Client: The site of interest on the DUF4375 domain-containing protein from Aquimarina is mostly helical, with acidic and amide side chains among hydrophobic ones. How can a nanobody bury the greasy parts without stranding the polar groups?

Consultant: It needs close packing alongside well-placed hydrogen bonds. All the structures and outcomes here are model predictions, and none is a measurement.

Client: The target, possibly one domain of the protein, is: MSISDLDQKWFDFTGQYVDKLNQNNGDWSQLTKEEQELAALWRLEMDVHNGGFLQFFTNWGIDCYEHAIRCLKKIGAKKSLDIIRSSFTVIDKYKEDKRLKAYFDLYKLISEDDHTQLDLLDNQYWELPDNIQELTFRVYQVR

The starting nanobody, numbered sequentially rather than by an antibody scheme, is: QVQLVESGGGLVQPGRSLRLSCAASGYTGEPKRMAWYRQAPGKQRELVASIKDEDHIYYADSVKGRFTISRDNGKNTVYLQMNSLKPEDTAVYYCNVGVRFYWGQGTQVTVSS

Backbone model:
């Protein structure tokens, strides 16, 4: 199976749970625990590989993050898990900032040093330290 | 539907240069990140270089100073200028644009005497 075929199969598999989440107006409680994990993993992979962790957190928030780290732990993606936890530590510094009315405000609140740290973490994640696609299939289906 | 087409690979002697290009079509809008990865036989796919803009360029240590990534946003095209090629650069080179699952079919680069 080519790299493109494996990634497409993974996208189709995980994307059905994002469809379910969207059909339920973004209400995570309408999904089972495993469905939450796979929907969040799809969101993480889509957003981080496009615009990095800052894009992921501003679009999907802490709830999605919690489901995503549960998924990464379950599939054994230890290096990726460490990286996203480090990125959350950077974001979490702003949780009590009164100027933070929505996560989208982070784009203008994040200091230059924190932007640099997030850029470093993005590059580490983009190095593909875990084979998330294979790990996903190993845990959630046999193929 | 997003399509990525890599070109510019080939067989060259050590020390020579190649220029890879990857044209993306089917995107709505302009993708933020463009990147080149490579995979040698028996190895995992590795990041070679990525670019968001002139100030946000990344290179793997193994290619720093030899490879230059650039992009043409008007054509949604990413380039990899590969100078001073070494046998260890032998791999299939893949472009990746925007999101993880959009990959080209790859272009073979072989550096051999």
């Amino acid at each position: 199976m080519s790299i493109s075929d494996l990634d497409q199969k993974w996208f189709d598999f995980t994307g059905q749970y994002v469809d379910k989440l969207n059909q339920n107006n973004g209400d995570w409680s309408q999904l089972t625990k495993e469905e939450q994990e796979l929907a969040a993993l799809w969101r993480l992979e889509m957003d981080v590989h496009n615009g990095g962790f800052l894009q992921f957190f501003t679009n999907w928030g802490i709830d999605c993050y919690e489901h995503a780290i549960r998924c990464l732990k379950k599939i054994g993606a230890k290096k990726s898990l460490d990286i996203i936890r480090s990125s959350f530590t950077v974001i979490d510094k702003y949780k009590e900032d009164k100027r933070l009315k929505a996560y989208f405000d982070l784009y203008k609140l994040i200091s230059e040093d924190d932007h640099t740290q997030l850029d470093l973490l993005d590059n580490q994640y983009w190095e593909l330290p875990d084979n998330i696609q294979e790990l996903t299939f190993r845990v959630y289906q046999v193929r | 539907q997003v399509q990525l087409v890599e070109s510019g690979g080939g067989l060259v002697q050590p020390g020579r240069s190649l220029r890879l290009s990857c044209a993306a079509s089917g995107y709505t809008g302009e993708p933020k990140r463009m990147a080149w990865y490579r995979q040698a036989p028996g190895k995992q796919r590795e990041l070679v270089a990525s670019i968001k803009d002139e100030d946000h360029i990344y290179y793997a240590d193994s290619v720093k100073g030899r490879f230059t990534i650039s992009r043409d946003n008007g054509k949604n095209t990413v380039y990899l200028q590969m100078n001073s090629l070494k046998p260890e650069d032998t791999a299939v080179y893949y472009c990746n644009v925007g999101v993880r699952f959009y990959w080209g079919q790859g272009t073979q680069v072989t550096v051999s005497s």

What do the nanobody replacements Y58L in CDR2 and G98A in CDR3 do?

Consultant: The starting design has no reliable placement on the target, so neither old residue has known partners. The variant ranks worse. It cannot be placed either, which leaves the decline unexplained.

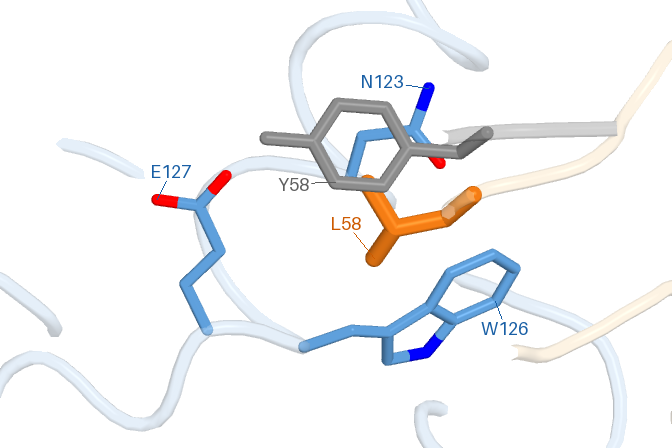
Y58L near target N123, W126 and E127, with the old side chain gray, the new one orange and target residues blue. Throughout, dashed lines are the polar contacts of just the one model drawn; the text follows the consensus of the predictions, so the two can differ.

Client: What about S50F and Y58G in CDR2, with R100G in CDR3?

Consultant: Again, the old residues have no dependable contacts. Computed binding goes down. The binding position remains uncertain, so none of the replacements can be singled out.

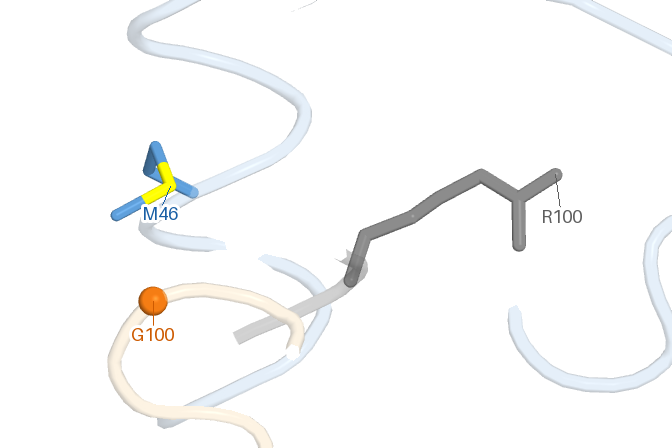
R100G near target M46, with the old binder laid onto the new pose.

Client: And R33Y in CDR1, together with Y58R and V99E?

Consultant: What these positions touch at the start is also unknown. Predicted affinity decreases, with no trustworthy complex to show why. The starting design remains the best design so far.

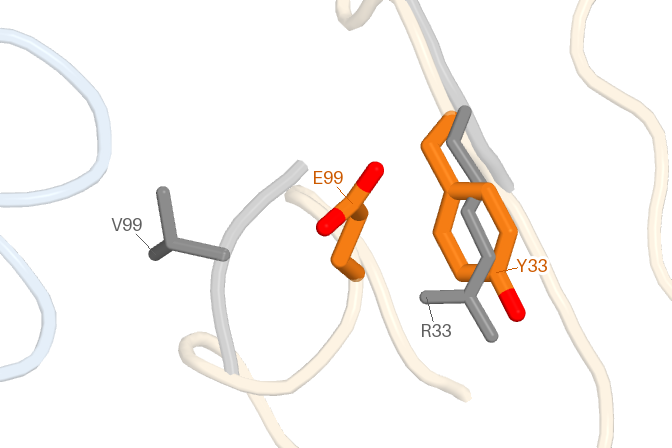
R33Y and V99E, with the old binder laid onto the new pose and no target residue close enough to draw.

Client: How do R100F and F101Y fare in CDR3?

Consultant: Neither old residue has an established partner. This variant is predicted to bind more tightly, and both replacements carry forward. It has a credible pose, with F100 grazing target M46 and Y101 resting against target D7 and M46. Neighboring aromatic rings plausibly suit this partly hydrophobic surface, though the trial cannot divide the credit.

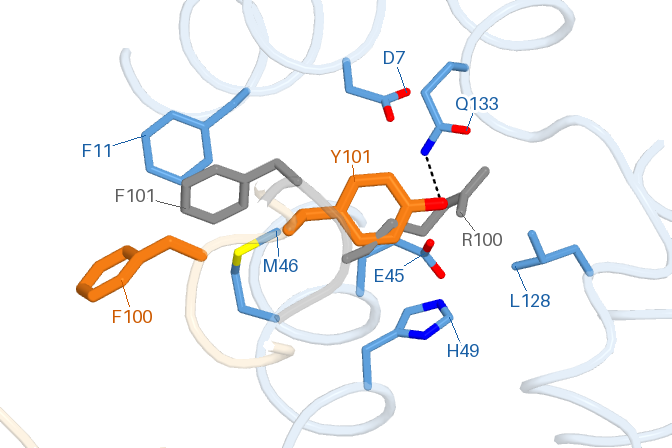
F101Y and R100F among target D7, F11, E45, M46, H49 and L128.

Client: Suppose that design takes H56S in CDR2, plus Y101K and Y102Q.

Consultant: Binder H56 brushes target H115 and D119, Y101 lies against target D7 and M46, and Y102 skims target Q8. The combination ranks worse. The pose becomes uncertain. Lysine might seem a match for D7, but it probably covers M46 less well than a ring, and the other replacements may contribute.

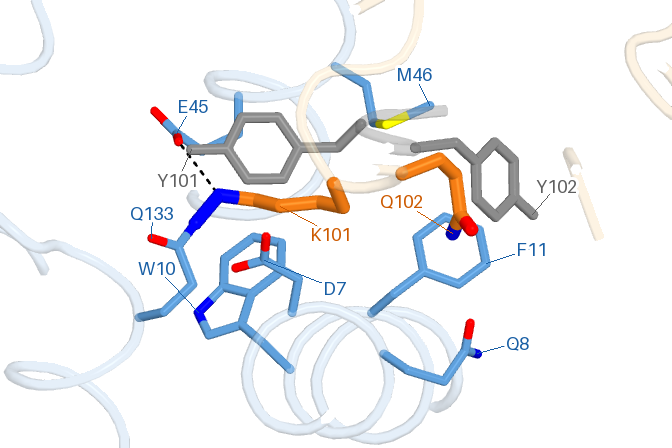
Y101K and Y102Q near target D7, Q8, F11 and M46.

Client: What happens with R33L, Y101H and Y102T?

Consultant: Binder R33 hydrogen-bonds to the backbone of target H49, pairs backbone to backbone with N50, and leans on N50 and W126. Y101 and Y102 sit as just described. Computed binding goes down sharply. No reliable pose survives. Leucine has no side-chain hydrogen-bond donor and histidine is smaller than tyrosine, so two anchors may be weakened at once.

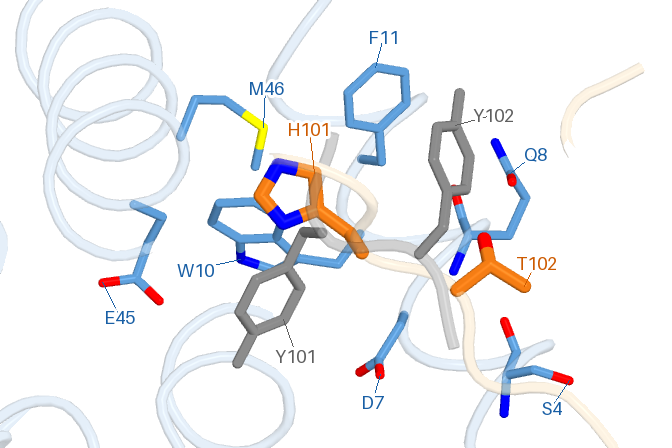
Y101H and Y102T near target D7, Q8, F11 and M46, with the variant laid onto the earlier design's pose.

Client: How about K32G in CDR1, with V99I and Y102I?

Consultant: Binder K32 presses against target N50 and hydrogen-bonds to it through its own backbone. V99 just reaches target M46, and Y102 just reaches Q8. Predicted affinity increases greatly, making this the best design so far. G32 only brushes N50, I99 lightly meets target F11 and M46, and I102 settles against F11. Elsewhere, binder K52, Y58 and Y101 gain contact with target W126, E127 and W10, respectively. The isoleucines may suit the hydrophobic patch while glycine lets the nanobody seat better, but their effects are not separated.

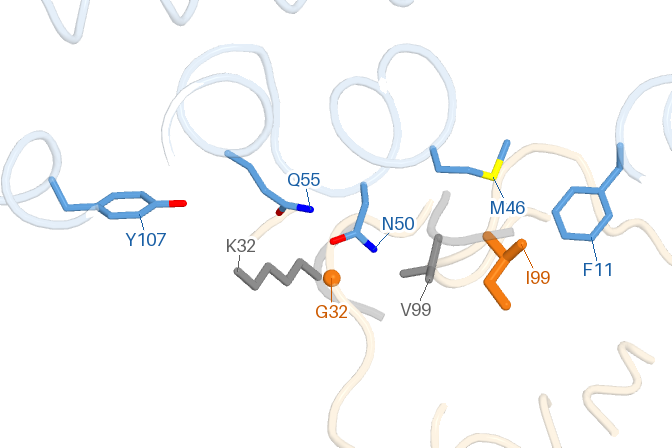
K32G and V99I near target F11, M46 and N50.

Client: What does T28D do by itself in CDR1?

Consultant: Binder T28 has no lasting contact with the target. The variant ranks better, and D28 is kept. It has no lasting contact either, but binder K52 gains a hydrogen bond to the backbone of target G51. The effect seems indirect, perhaps through loop shape, and the contacts do not establish its cause.

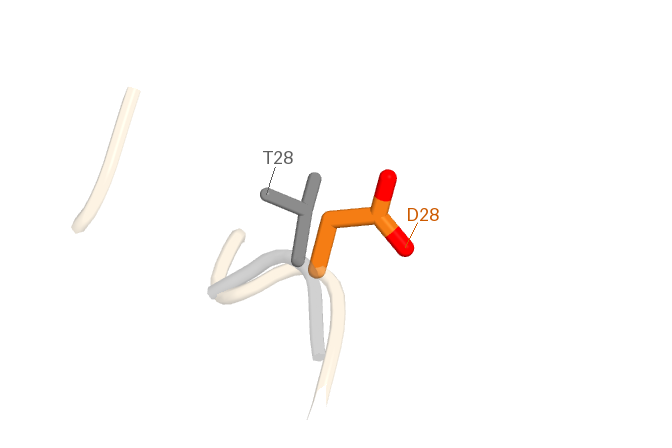
T28D, with no target residue close enough to draw.

Client: What if G32D, S50M and K52L go in together?

Consultant: Binder G32 grazes target N50, and S50 grazes W126. Binder K52 has that bond to target G51 and lies against G51 and W126. This design is predicted to bind much more weakly. It adopts a different pose, where D32 forms salt bridges with target K73 and R85, M50 meets T89 and D92, and L52 meets R85, F88 and T89. These contacts apparently cannot make up for the original interface, which losing the lysine may help destabilize.

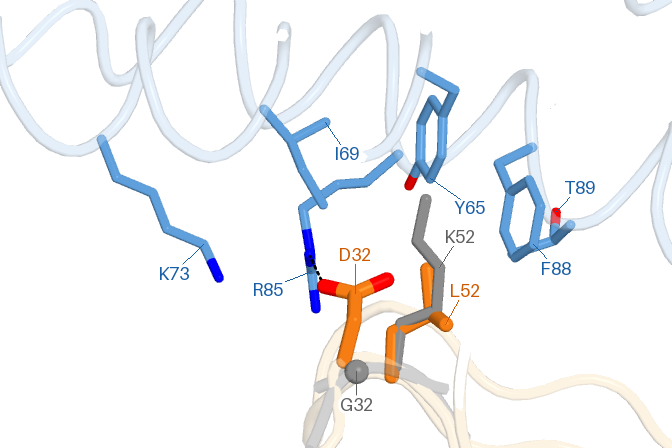
K52L and G32D near target K73, R85, F88 and T89, with the old binder laid onto the new pose.

Client: And H56Y with F100V?

Consultant: Binder H56 hydrogen-bonds to target D119, while F100 nestles against target H49 and L128. Predicted affinity decreases steeply. Y56 touches D119 without the hydrogen bond, and V100 meets target E45, M46 and H49 but misses L128. Binder I102 also loses target F11, and binder W103 loses its packing against D7. Valine is probably too short to span the space, though the lost bond could matter too.

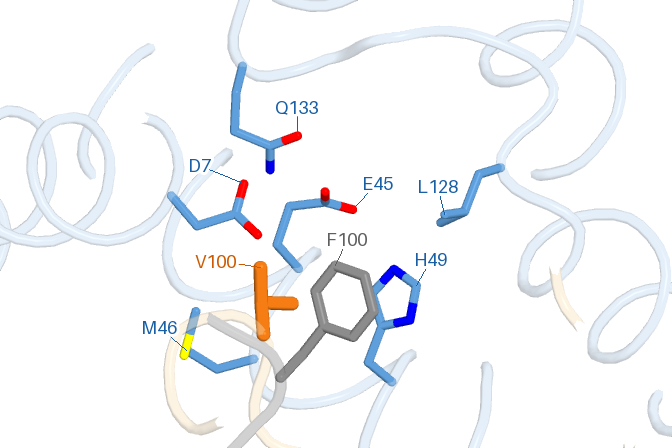
F100V among target E45, M46, H49 and L128.

Client: F100Y adds only a hydroxyl. What does that do?

Consultant: The binder's phenylalanine sits between target H49 and L128. Computed binding goes down a long way. Y100 keeps H49 but loses L128, and both it and Y101 hydrogen-bond to target Q133. Meanwhile binder K52 loses target G51, and I102 loses F11. Accommodating the hydroxyl probably shifts the nanobody, so new hydrogen bonds come at the cost of the wider fit.

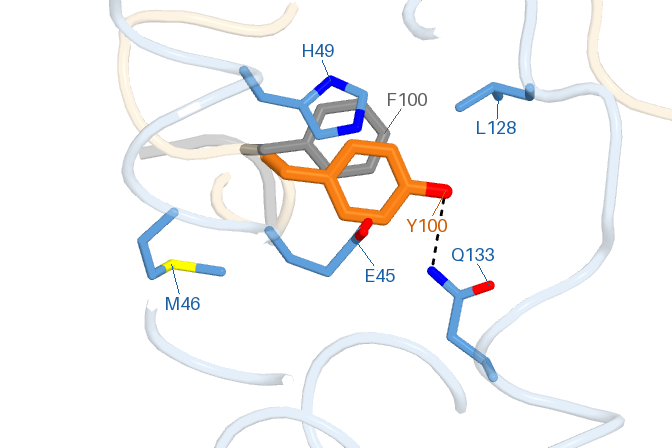
F100Y near target H49, L128 and Q133.

Client: What about G98Y with Y101V?

Consultant: The backbone of binder G98 hydrogen-bonds to target N50. In this design Y101 contacts target D7, W10, F11, E45 and M46, and hydrogen-bonds to E45. The pair ranks far worse. The nanobody can no longer be placed reliably. Added bulk at 98 could crowd the loop, while valine would leave much of the tyrosine's space empty.

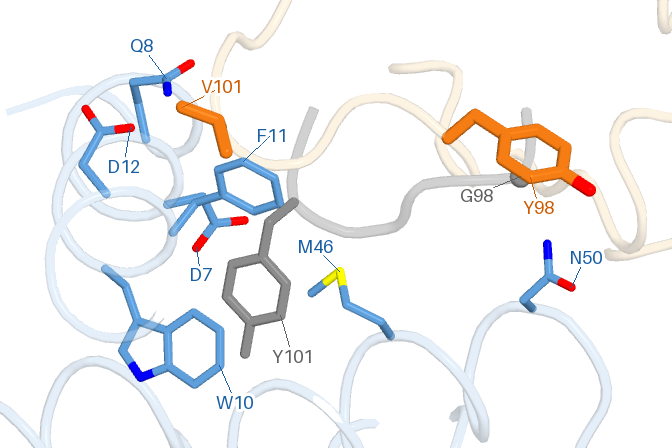
Y101V and G98Y near target D7, F11, M46 and N50, with the variant laid onto the earlier design's pose.

Client: How do Y58G, G98R and Y101F compare?

Consultant: Binder Y58 rests on target N123 and E127 and hydrogen-bonds to E127. G98 and Y101 have the contacts just given. The variant is predicted to bind far more weakly. Its pose is unresolved. Removing the side chain at 58, enlarging 98 and dropping the hydroxyl at 101 could each hurt, so the design carrying T28D stays ahead.

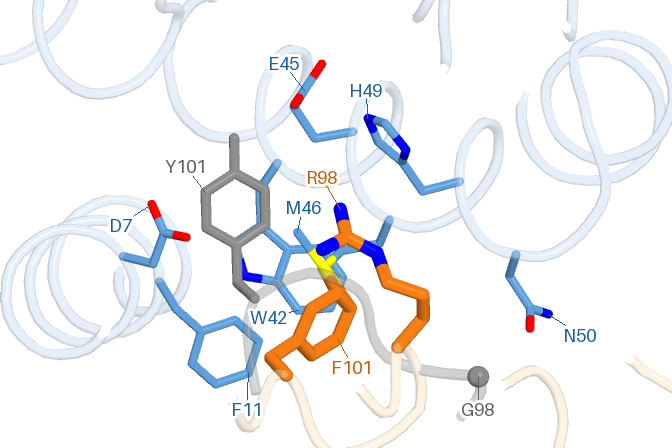
Y101F and G98R near target D7, E45, M46 and N50.

Client: What comes of E54R, D55S and Y58H, all in CDR2?

Consultant: Binder E54 and D55 have no persistent target partners, while Y58 lies on target N123 and E127, bonded to E127. Computed binding goes up, and all three join the best design so far. H58 hydrogen-bonds to both N123 and E127. Binder H56 gains packing against target D119 and D122 and a hydrogen bond to N123, although I102 loses F11. Histidine seems well suited to this polar helix. R54 and S55 make no persistent contacts, but shedding negative charge near an acidic surface may also help.

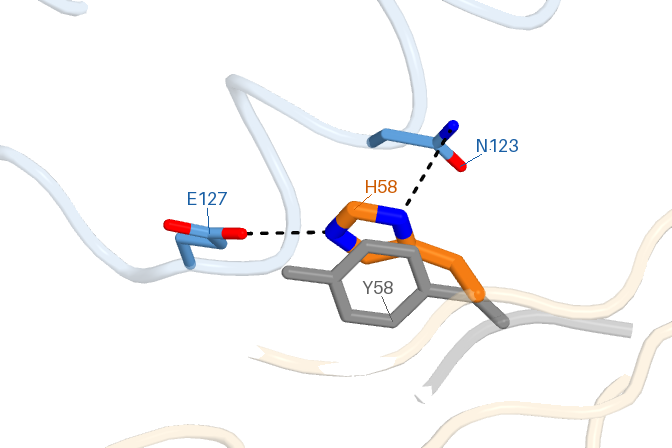
Y58H beside target N123 and E127.

Client: And G98L with F100L?

Consultant: Binder G98 has its backbone bond to target N50, and F100 spans target H49 and L128. The result ranks much worse. L98 keeps the backbone bond, L100 keeps H49 but loses L128, and binder Q39 picks up target I3. Like valine and tyrosine, leucine at 100 fails to hold L128, which suggests that shape matters as well as hydrophobicity. The replacement at 98 may share the blame.

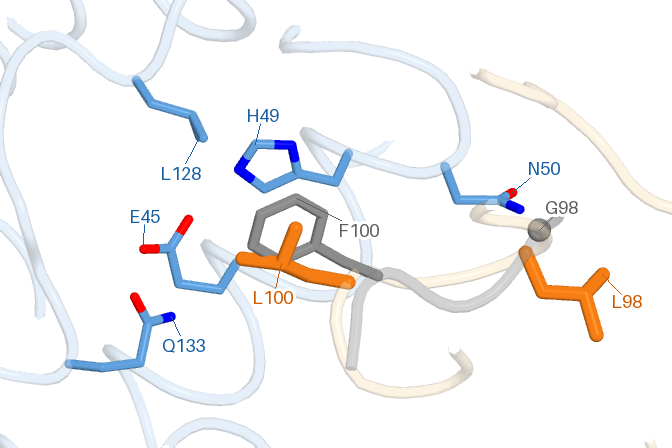
F100L and G98L near target H49, N50 and L128.

Client: What does Y101M do alone?

Consultant: Here binder Y101 lies against target D7, F11 and M46. Predicted affinity decreases markedly. Methionine keeps those neighbors and adds Q8, but binder G98 loses its bond to target N50 and F100 loses L128. The rigid, hydroxyl-bearing ring probably positions the rest of CDR3 in a way a flexible chain cannot.

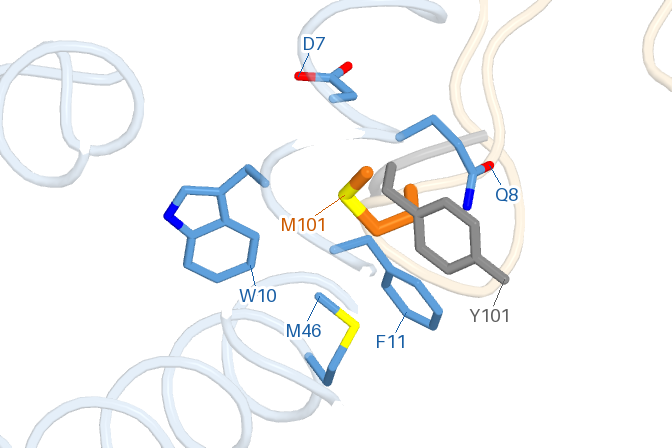
Y101M among target D7, Q8, F11 and M46.

Client: What about G32Y with Y101R?

Consultant: Binder G32 lightly touches target N50, and Y101 covers target D7, F11 and M46. Computed binding goes down heavily. No dependable pose emerges. Arginine may be a poor substitute against the hydrophobic residues, and a ring at 32 may not fit beside N50, but the trial cannot distinguish these.

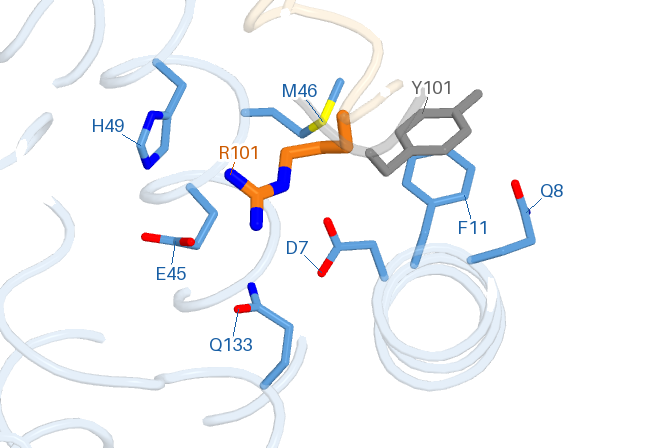
Y101R near target D7, F11, E45 and M46.

Client: Which design comes out best overall?

Consultant: The one from the CDR2 trial that introduces H58. It carries T28D, K32G, E54R, D55S, Y58H, V99I, R100F, F101Y and Y102I, ranks far better than the start, and has a confidently predicted interface.

Its sequence is: QVQLVESGGGLVQPGRSLRLSCAASGYDGEPGRMAWYRQAPGKQRELVASIKDRSHIHYADSVKGRFTISRDNGKNTVYLQMNSLKPEDTAVYYCNVGIFYIWGQGTQVTVSS

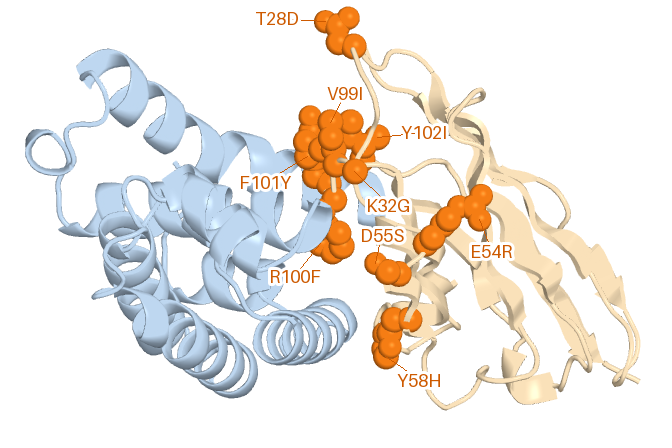
The whole final complex, with the target pale blue, the binder pale orange and side chains that differ from the start as orange spheres.

Client: So what does this target want from a binder?

Consultant: The predictions favor an aromatic pair in CDR3: phenylalanine at 100 against target H49 and L128, and tyrosine at 101 against target D7, F11 and M46. These have the most direct support, since F100Y and Y101M each lower computed binding greatly on their own.

Around them, the predictions favor hydrogen-bonding partners. Binder R33 and K52 reach the backbone of target H49 and G51, respectively, and both lie against W126. Binder G98 bonds to target N50, while histidines at 56 and 58 serve target D119, N123 and E127.

The framework takes part too, though no trial varies these positions. Binder R45 forms a salt bridge with target D7, and W103 hydrogen-bonds to it. Binder Y37 and L47 cover target W126 to L128, Q44 bonds to N131, and Y94 meets I3.

The favored design also has aspartate at 28, glycine at 32 and isoleucines at 99 and 102, the last three supported only as a group. The predictions argue against a hydroxyl or an aliphatic side chain at 100, against abandoning tyrosine at 101 and, less certainly, against enlarging 32 or 98. Above all, they disfavor gaining a local contact at the expense of the fit across the site.